Substitutions in a nanobody designed against a PadR family regulator

The target is a bacterial PadR family transcriptional regulator, with this sequence: MSAYEQMVKGNTPMLILSLLVEKPMHGYAIAKEIGQRTADLLRFREGTLYPTLHEMEQKGWIVGKWESTDGGRERKVYSITPQGLRELQRQQHAWQRFRNAVEAVMQRKSPPSAEGGVELCTT

Our starting nanobody, numbered sequentially along its chain, is: QVQLQESGGGLVQPGGSLRLSCAASGSISDVVAMGWYRQAPGKQREPVAISLKSGRKDYAEPVKGRFTISRDNAQNKVYLQMNSLKPEDTAVYYCWLKQRGQRNLSWGQGTQVTVSS

Backbone model:
């Protein structure tokens, strides 16, 4: 598994939880929304998310409820739980710390300091 | 900026009831979720209840069947009805809300609930 694929896999629960805090969604809608928001930089087949959704249910981060459609078919709709909200916050903080660390090593601009500075313009 | 103010905390005997209220004010837009956390002495802050904009509600296991969350969206208020209170429910209770597009939750200052036998 490539480093990119490992990073995507490790952060997929955070992405799913971020969507589900806004509203309940079924698995296809989750995959579609991630694709749309990332301009398809992150693309999930419906079958790719199922193992992750199942694991998240087992951990109590989300709950799935079968709901009937107008056509009589049933569809599993996932909702975030209070434990899932705690996990989302934990993963968001961890991601922010990691991003800041990587940017610092790569000599990216640090977050603005508490002391505001004005850069003098030189021609 | 959103400000949250809790009220309704206090001292109550085991088996009693309290109703917590939380009012949100300031620049409020597109609230997707509101809820409650609590922090007991010497413990980490833990989730209690969540209410999504869709109407979906959920509760932490220790409070299921005893606590009920409700919202008044017109007034940007959330409530926590706490019945059958136990000494283990003693904590500072924090209201929170999540706005669409905001990474962090907005938090209240907390209200003390003490259940003493």
């Amino acid at each position: 598994m490539s480093a990119y694929e490992q990073m995507v896999k490790g952060n997929t629960p955070m992405l799913i939880l971020s969507l589900l805090v806004e509203k309940p969604m079924h698995g296809y809608a989750i995959a579609k929304e991630i694709g749309q928001r990332t301009a398809d930089l992150l693309r999930f087949r419906e079958g790719t998310l199922y193992p992750t959704l199942h694991e998240m249910e087992q951990k109590g981060w989300i709950v799935g409820k079968w709901e009937s459609t107008d056509g009589g078919r049933e569809r599993k709709v996932y909702s975030i739980t209070p434990q899932g909200l705690r996990e989302l916050q934990r993963q968001q903080h961890a991601w922010q710390r990691f991003r800041n660390a990587v940017e610092a090593v790569m000599q990216r601009k640090s977050p603005p300091s508490a002391e505001g500075g004005v850069e003098l313009c030189t021609t | 900026q959103v400000q949250l103010q809790e009220s309704g905390g206090g001292l109550v005997q085991p088996g009693g009831s309290l109703r917590l209220s939380c009012a949100a004010s300031g620049s409020i837009s597109d609230v997707v979720a509101m809820g409650w956390y609590r922090q007991a002495p010497g413990k980490q802050r833990e989730p209690v209840a969540i209410s999504l904009k869709s109407g979906r509600k959920d509760y932490a296991e220790p409070v299921k069947g005893r606590f009920t969350i409700s919202r008044d969206n017109a007034q940007n208020k959330v409530y926590l009805q706490m019945n059958s209170l136990k000494p283990e429910d003693t904590a500072v209770y924090y209201c929170w809300l999540k706005q669409r597009g905001q990474r962090n939750l907005s938090w209240g200052q907390g209200t003390q609930v003490t259940v003493s036998s």

Every structure and every verdict on binding here comes from computation, and none from experiment.

1. We begin with Tyr59Val in the binder's CDR2, where the tyrosine only grazes the target's Pro82. It seems that this substitution, placed in the starting design, is highly favorable to predicted binding, and the variant becomes the running best. Valine grazes Pro82 too, while the binder's Arg100 and Leu105 lose some packing against the target's Glu22 and Leu85, respectively. These contacts do not explain the gain.

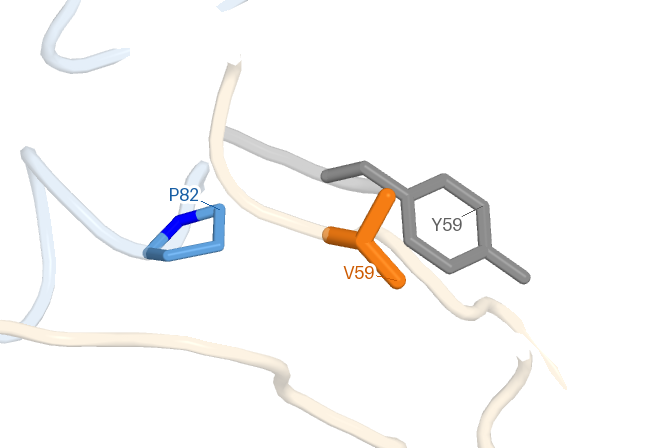
Tyr59Val near the target's Pro82, with the old side chain in gray, the new one in orange and target residues in blue. Dashes in these pictures mark polar contacts in a single prediction; the text follows the consensus of the predictions, so the two can differ.

2. Next is Leu105Asp in CDR3, where the leucine rests against Gln89 on a target helix. The modelled grip of this variant loosens greatly, so we keep leucine. No reliable pose emerges, which leaves us no new contacts to read. The likely trouble is that a short, charged group replaces a nonpolar surface that fits against the helix.

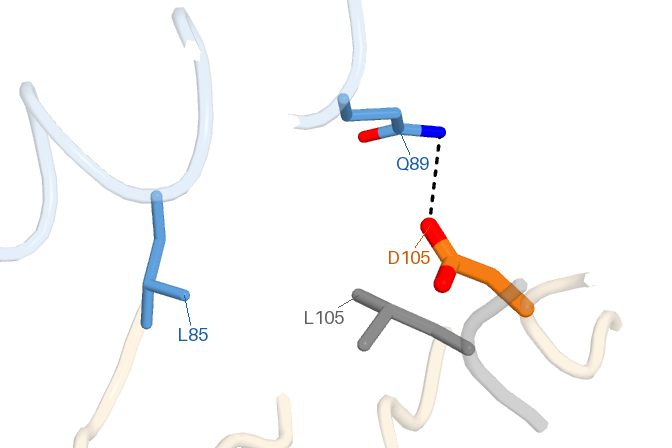
Leu105Asp with the target's Leu85 and Gln89.

3. In CDR2 we try Leu52Phe. The leucine nestles among the target's Val21, Lys23 and Ile80. The substitution appears to impair predicted binding, and leucine stays. Phenylalanine keeps Val21 and Ile80 but trades Lys23 for Pro24 and Ser79, and the binder's Arg56 gains a salt bridge to the target's Glu67. Touching more residues need not mean fitting better: a rigid ring probably suits this spot less well than a smaller, branched chain.

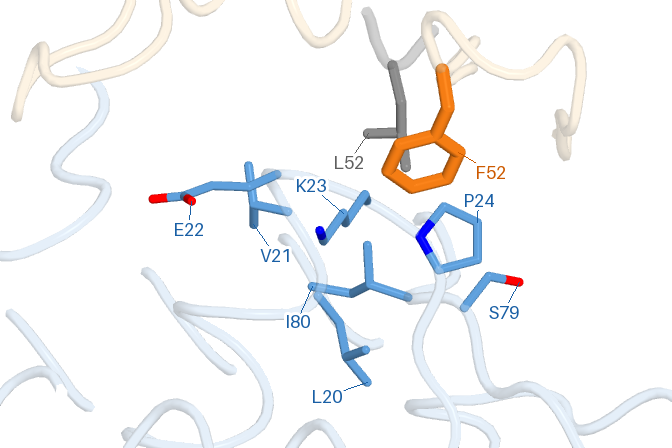
Leu52Phe with the target's Leu20 through Pro24, Ser79 and Ile80.

4. Now consider Arg100Tyr in CDR3. The arginine forms a salt bridge with the target's Glu22, but also lies near the like charge of the target's Arg37. With the running best as the baseline, the substitution lowers computed affinity, and we set it aside. Tyrosine lies against Glu22 with no charge to offer it. Presumably the salt bridge is worth more than any relief from repulsion.

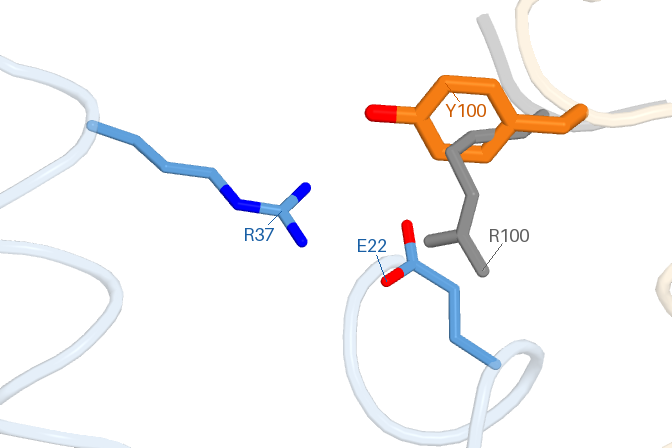
Arg100Tyr with the target's Glu22 and Arg37.

5. This step is Arg56Leu, in CDR2. The arginine lies along the target's Pro24 and Ser79 and makes a hydrogen bond to that serine. Following the substitution, the binder is expected to bind far less tightly, so arginine remains. The model cannot place the variant with confidence. Leucine is shorter and wholly nonpolar, and may be a poor match for this partly polar patch, where a target loop meets a strand.

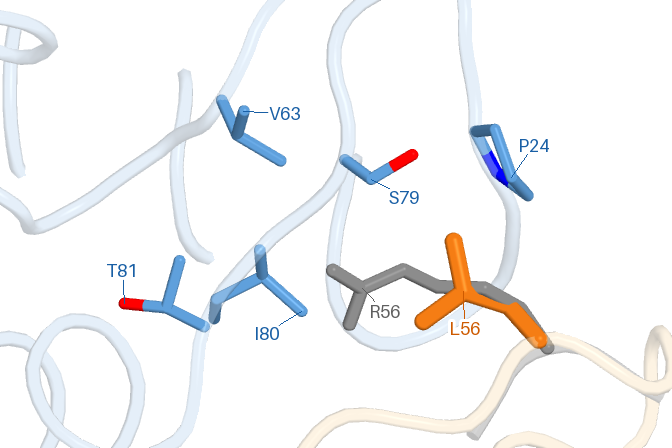
Arg56Leu with the target's Pro24, Val63, Ser79, Ile80 and Thr81.

6. At the same position we try Arg56Lys, again replacing the arginine that touches the target's Pro24 and hydrogen-bonds to its Ser79. It seems that lysine, placed in the running best, is roughly inconsequential for predicted binding, and we do not adopt it. It retains the packing on both residues but lacks the hydrogen bond. That particular bond therefore looks dispensable, at least when a long chain with a polar tip still covers the patch.

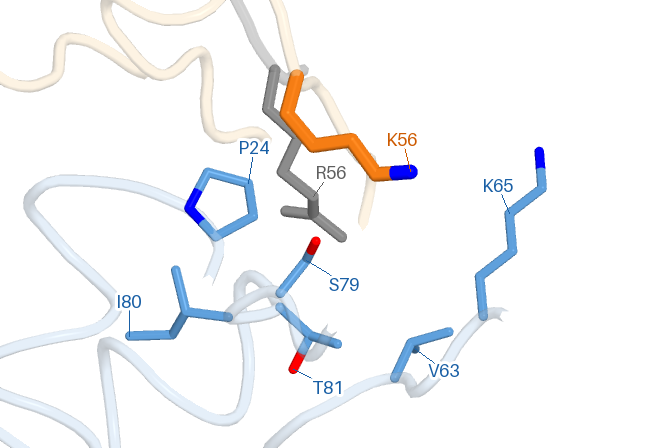
Arg56Lys with the target's Pro24, Val63, Lys65, Ser79, Ile80 and Thr81.

7. We turn to Trp96Leu at the base of CDR3, where the tryptophan presses against the target's Leu85. The computed grip on the target loosens sharply, and we keep tryptophan. The variant has no dependable pose. Both side chains are hydrophobic, so size and shape are the likely issue: leucine may not fill the space that the broad indole ring occupies beside the target helix.

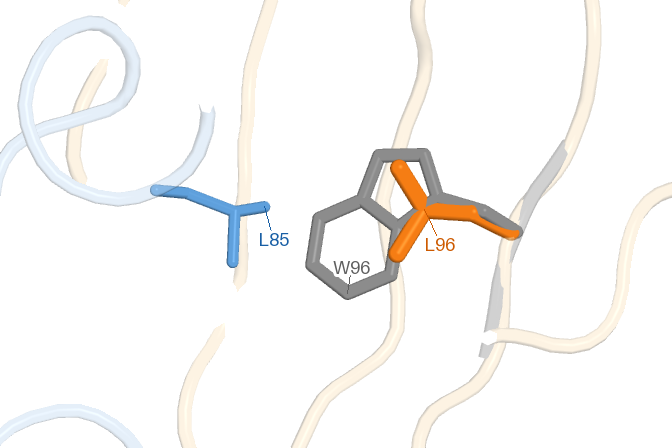
Trp96Leu, laid onto the earlier design's pose, with the target's Leu85.

8. We come back to CDR3's Arg100, which pairs with the target's Glu22 near its Arg37, and try Arg100His. This appears to impair binding in the model, so the running best is unchanged. Histidine makes only glancing contact with Glu22. It is shorter than arginine and mostly uncharged at neutral pH, so this result, like the one for tyrosine, suggests a need for positive charge with enough reach.

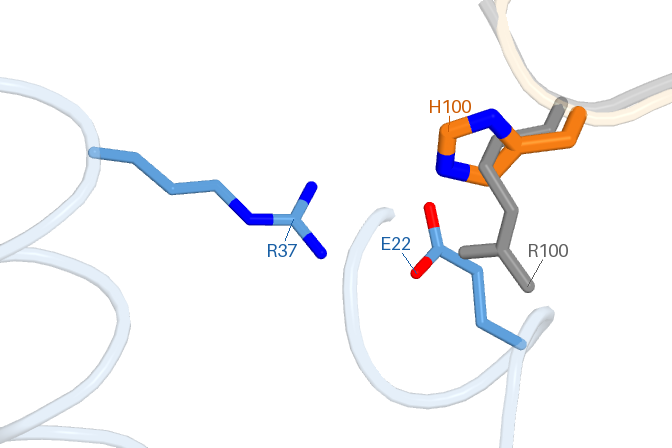
Arg100His with the target's Glu22 and Arg37.

9. Next, Leu105Ser replaces the CDR3 leucine that leans on the target's Gln89. Against the running best, it lowers predicted affinity by a wide margin and is discarded. No convincing complex is found. Since neutral serine fares as aspartate does, negative charge cannot be the whole story, and the loss of leucine's nonpolar bulk is a plausible common cause.

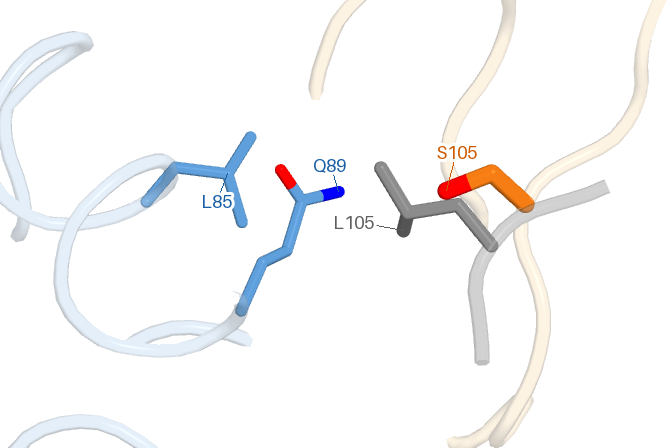
Leu105Ser with the target's Leu85 and Gln89.

10. In CDR2 we make Ser54Asp, where the serine just brushes the target's Lys23 and Pro24. With this substitution, the binder is predicted to bind much less tightly, and serine stays. We might expect aspartate to pair with the lysine, but there is no trustworthy pose to show it. The light original contacts do not account for the loss; perhaps the larger, charged group disturbs the CDR2 turn.

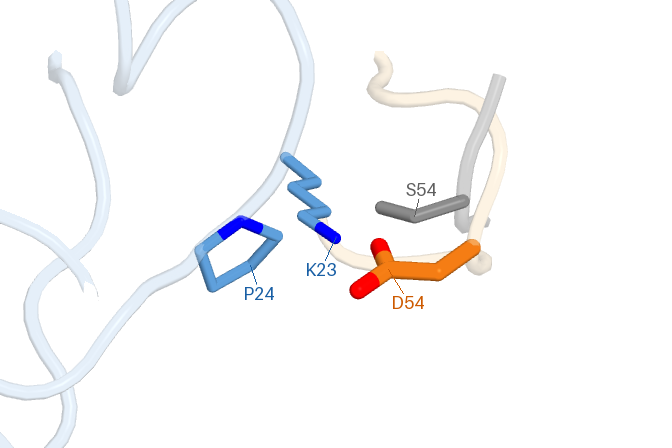
Ser54Asp with the target's Lys23 and Pro24.

11. Moving to CDR1, we try Val32Trp, where the valine sits against the target's Glu22. It seems that tryptophan, placed in the running best, is strongly unfavorable to modelled binding, and we retain valine. The position of the binder on the target becomes uncertain. A ring this large may crowd Glu22, which is also the salt-bridge partner of the binder's Arg100.

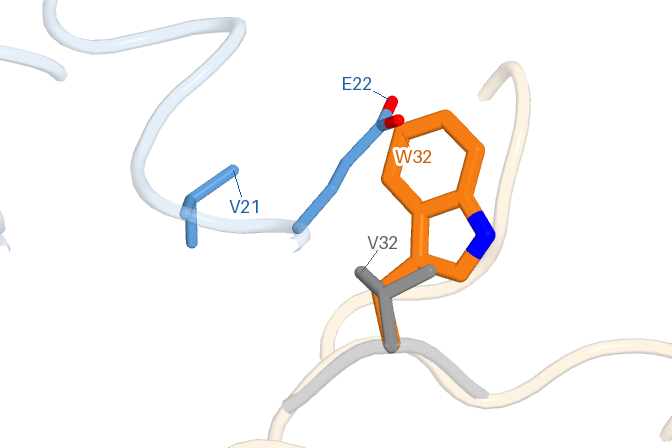
Val32Trp, laid onto the earlier design's pose, with the target's Val21 and Glu22.

12. Now we take Arg56Tyr, replacing the CDR2 arginine that covers the target's Pro24 and Ser79 and hydrogen-bonds to the latter. The predicted grip tightens, and this variant, which also carries Val59, becomes the running best. Tyrosine keeps both packing contacts and makes its hydrogen bond to the backbone of the target's Ile80 instead. Aromatic rings often sit well against proline, and the hydroxyl can anchor this one to the strand. Taken with arginine, lysine and leucine, it suggests that reach and a polar tip matter here, while positive charge is optional.

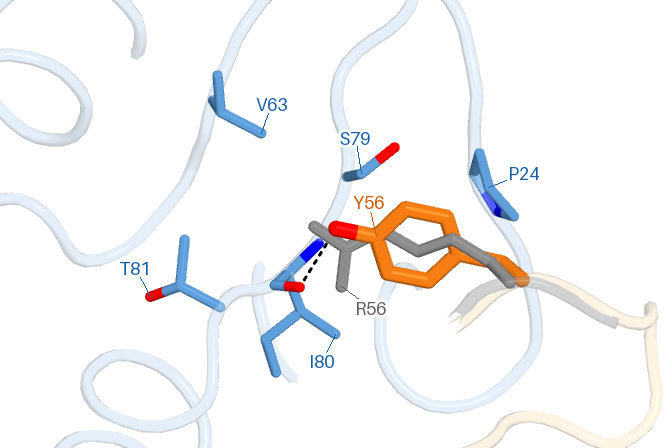
Arg56Tyr with the target's Pro24, Val63, Ser79, Ile80 and Thr81.

13. In CDR3 we try Arg103Ile. The arginine touches the target's Gln92 and hydrogen-bonds to its Gln96. The substitution appears to improve predicted binding, and we carry it forward. Isoleucine lies against both glutamines, and its backbone forms a hydrogen bond to the target's Gln89. Elsewhere, the binder's Asn104 gains a hydrogen bond to the target's His93, the binder's Leu52 registers packing against Ile80, and framework Tyr37 loses its hydrogen bond to Gln89. A compact nonpolar side chain may let CDR3 settle more snugly along the helix.

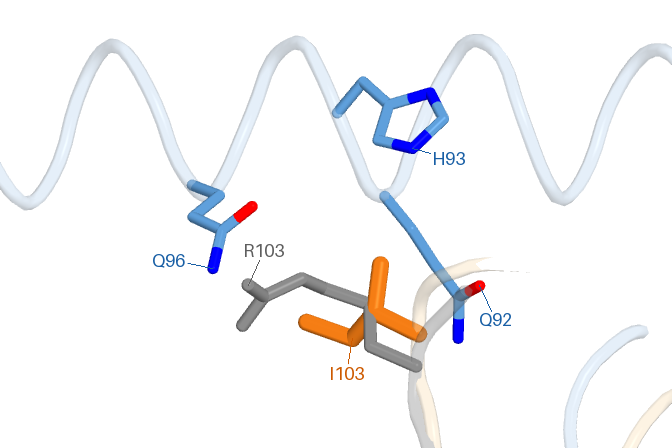
Arg103Ile with the target's Gln92, His93 and Gln96.

14. This step is Ala33Ser in CDR1, where the alanine scarcely meets the target's Val21. Relative to the running best, it lowers computed affinity, so alanine stays. Serine does make a hydrogen bond to the backbone of Val21, and the binder's Tyr37 regains its bond to the target's Gln89. But the binder's Ile103 loses its backbone bond to Gln89, and its Ser54 loses packing against the target's Lys23. The new bond seems to come with a shift that costs more elsewhere.

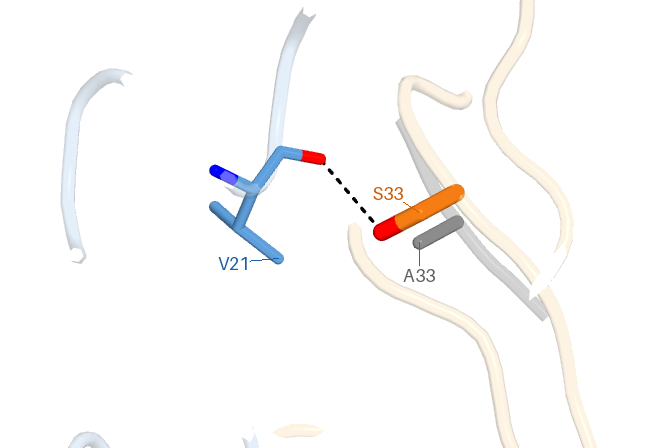
Ala33Ser with the target's Val21.

15. We revisit CDR2 with Leu52Tyr, replacing the leucine tucked among the target's Val21, Lys23 and Ile80. The resulting binder is expected to hold the target far less tightly, and we keep leucine. The model offers no credible pose. As with phenylalanine, the ring is probably an awkward fit, and the hydroxyl may add the cost of burying a polar group, although the two are tried in different backgrounds.

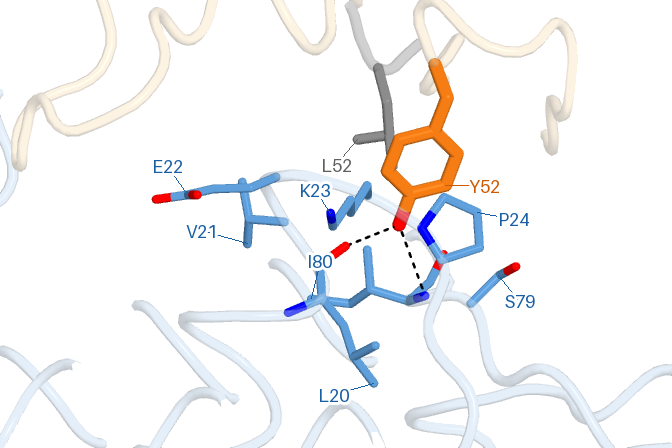
Leu52Tyr with the target's Leu20 through Pro24, Ser79 and Ile80.

16. In CDR3 we make Asn104His, where the asparagine hydrogen-bonds to the target's His93. It seems that this substitution, placed in the running best, makes little difference to predicted binding, and asparagine remains. Histidine keeps a hydrogen bond to His93 and adds one to the target's Gln96. The extra bond may be worth little because these polar groups can bond just as well to water.

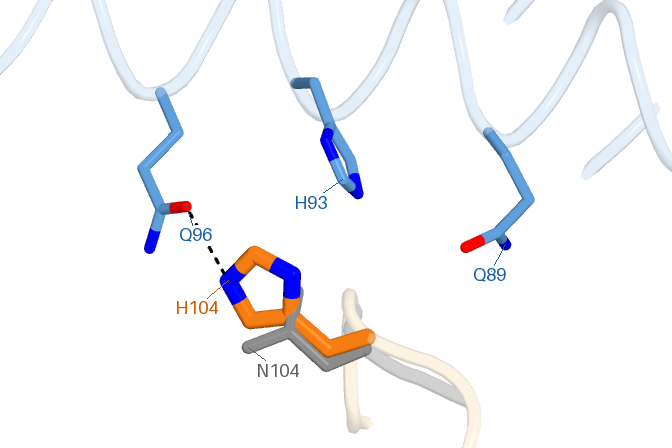
Asn104His with the target's Gln89, His93 and Gln96.

The best design overall is the one from step 13, carrying Tyr59Val, Arg56Tyr and Arg103Ile. Its interface is modelled with confidence, and it is predicted to bind far better than the starting nanobody. Its sequence is: QVQLQESGGGLVQPGGSLRLSCAASGSISDVVAMGWYRQAPGKQREPVAISLKSGYKDVAEPVKGRFTISRDNAQNKVYLQMNSLKPEDTAVYYCWLKQRGQINLSWGQGTQVTVSS

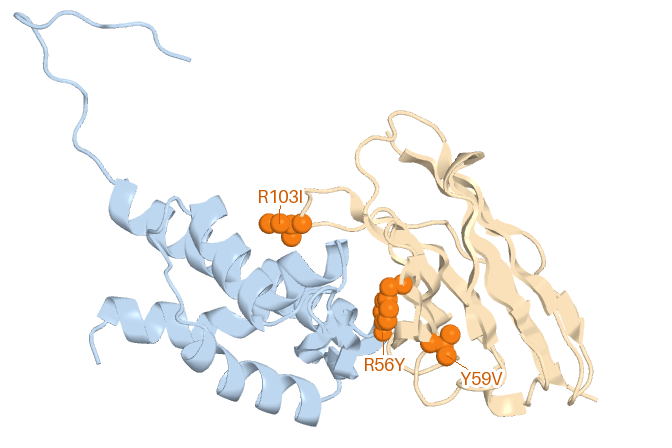
The final complex, with the target in pale blue, the binder in pale orange and the side chains that differ from the start as orange spheres.

So what does this target want from a binder? Around its Val21 to Pro24 and the strand bearing Ser79 and Ile80, the predictions favor a branched aliphatic leucine at binder position 52 and a long, polar-tipped side chain at 56, with tyrosine the best tried. At the target's Glu22, they favor the positive charge and reach of binder Arg100, with small residues nearby at binder positions 32 and 33.

Along the target helix from Pro82 to Gln96, they favor nonpolar bulk: binder Trp96 against Leu85, Leu105 against Gln89, and Ile103 against Gln92 and Gln96. Binder position 104 accepts either asparagine or histidine as a partner for the target's His93. The binder's Gln44, Pro47, Ile50, Asp58 and Lys98 also meet the target, but their preferences are untested. Valine is strongly favored over tyrosine at binder position 59, for reasons the contacts do not reveal.

On the binder, the predictions argue against aromatic rings at 52, tryptophan at 32, serine at 33, aspartate at 54, leucine at 56 or 96, tyrosine or histidine at 100, and small polar residues at 105. They favor preserving the existing fit over adding a hydrogen bond for its own sake.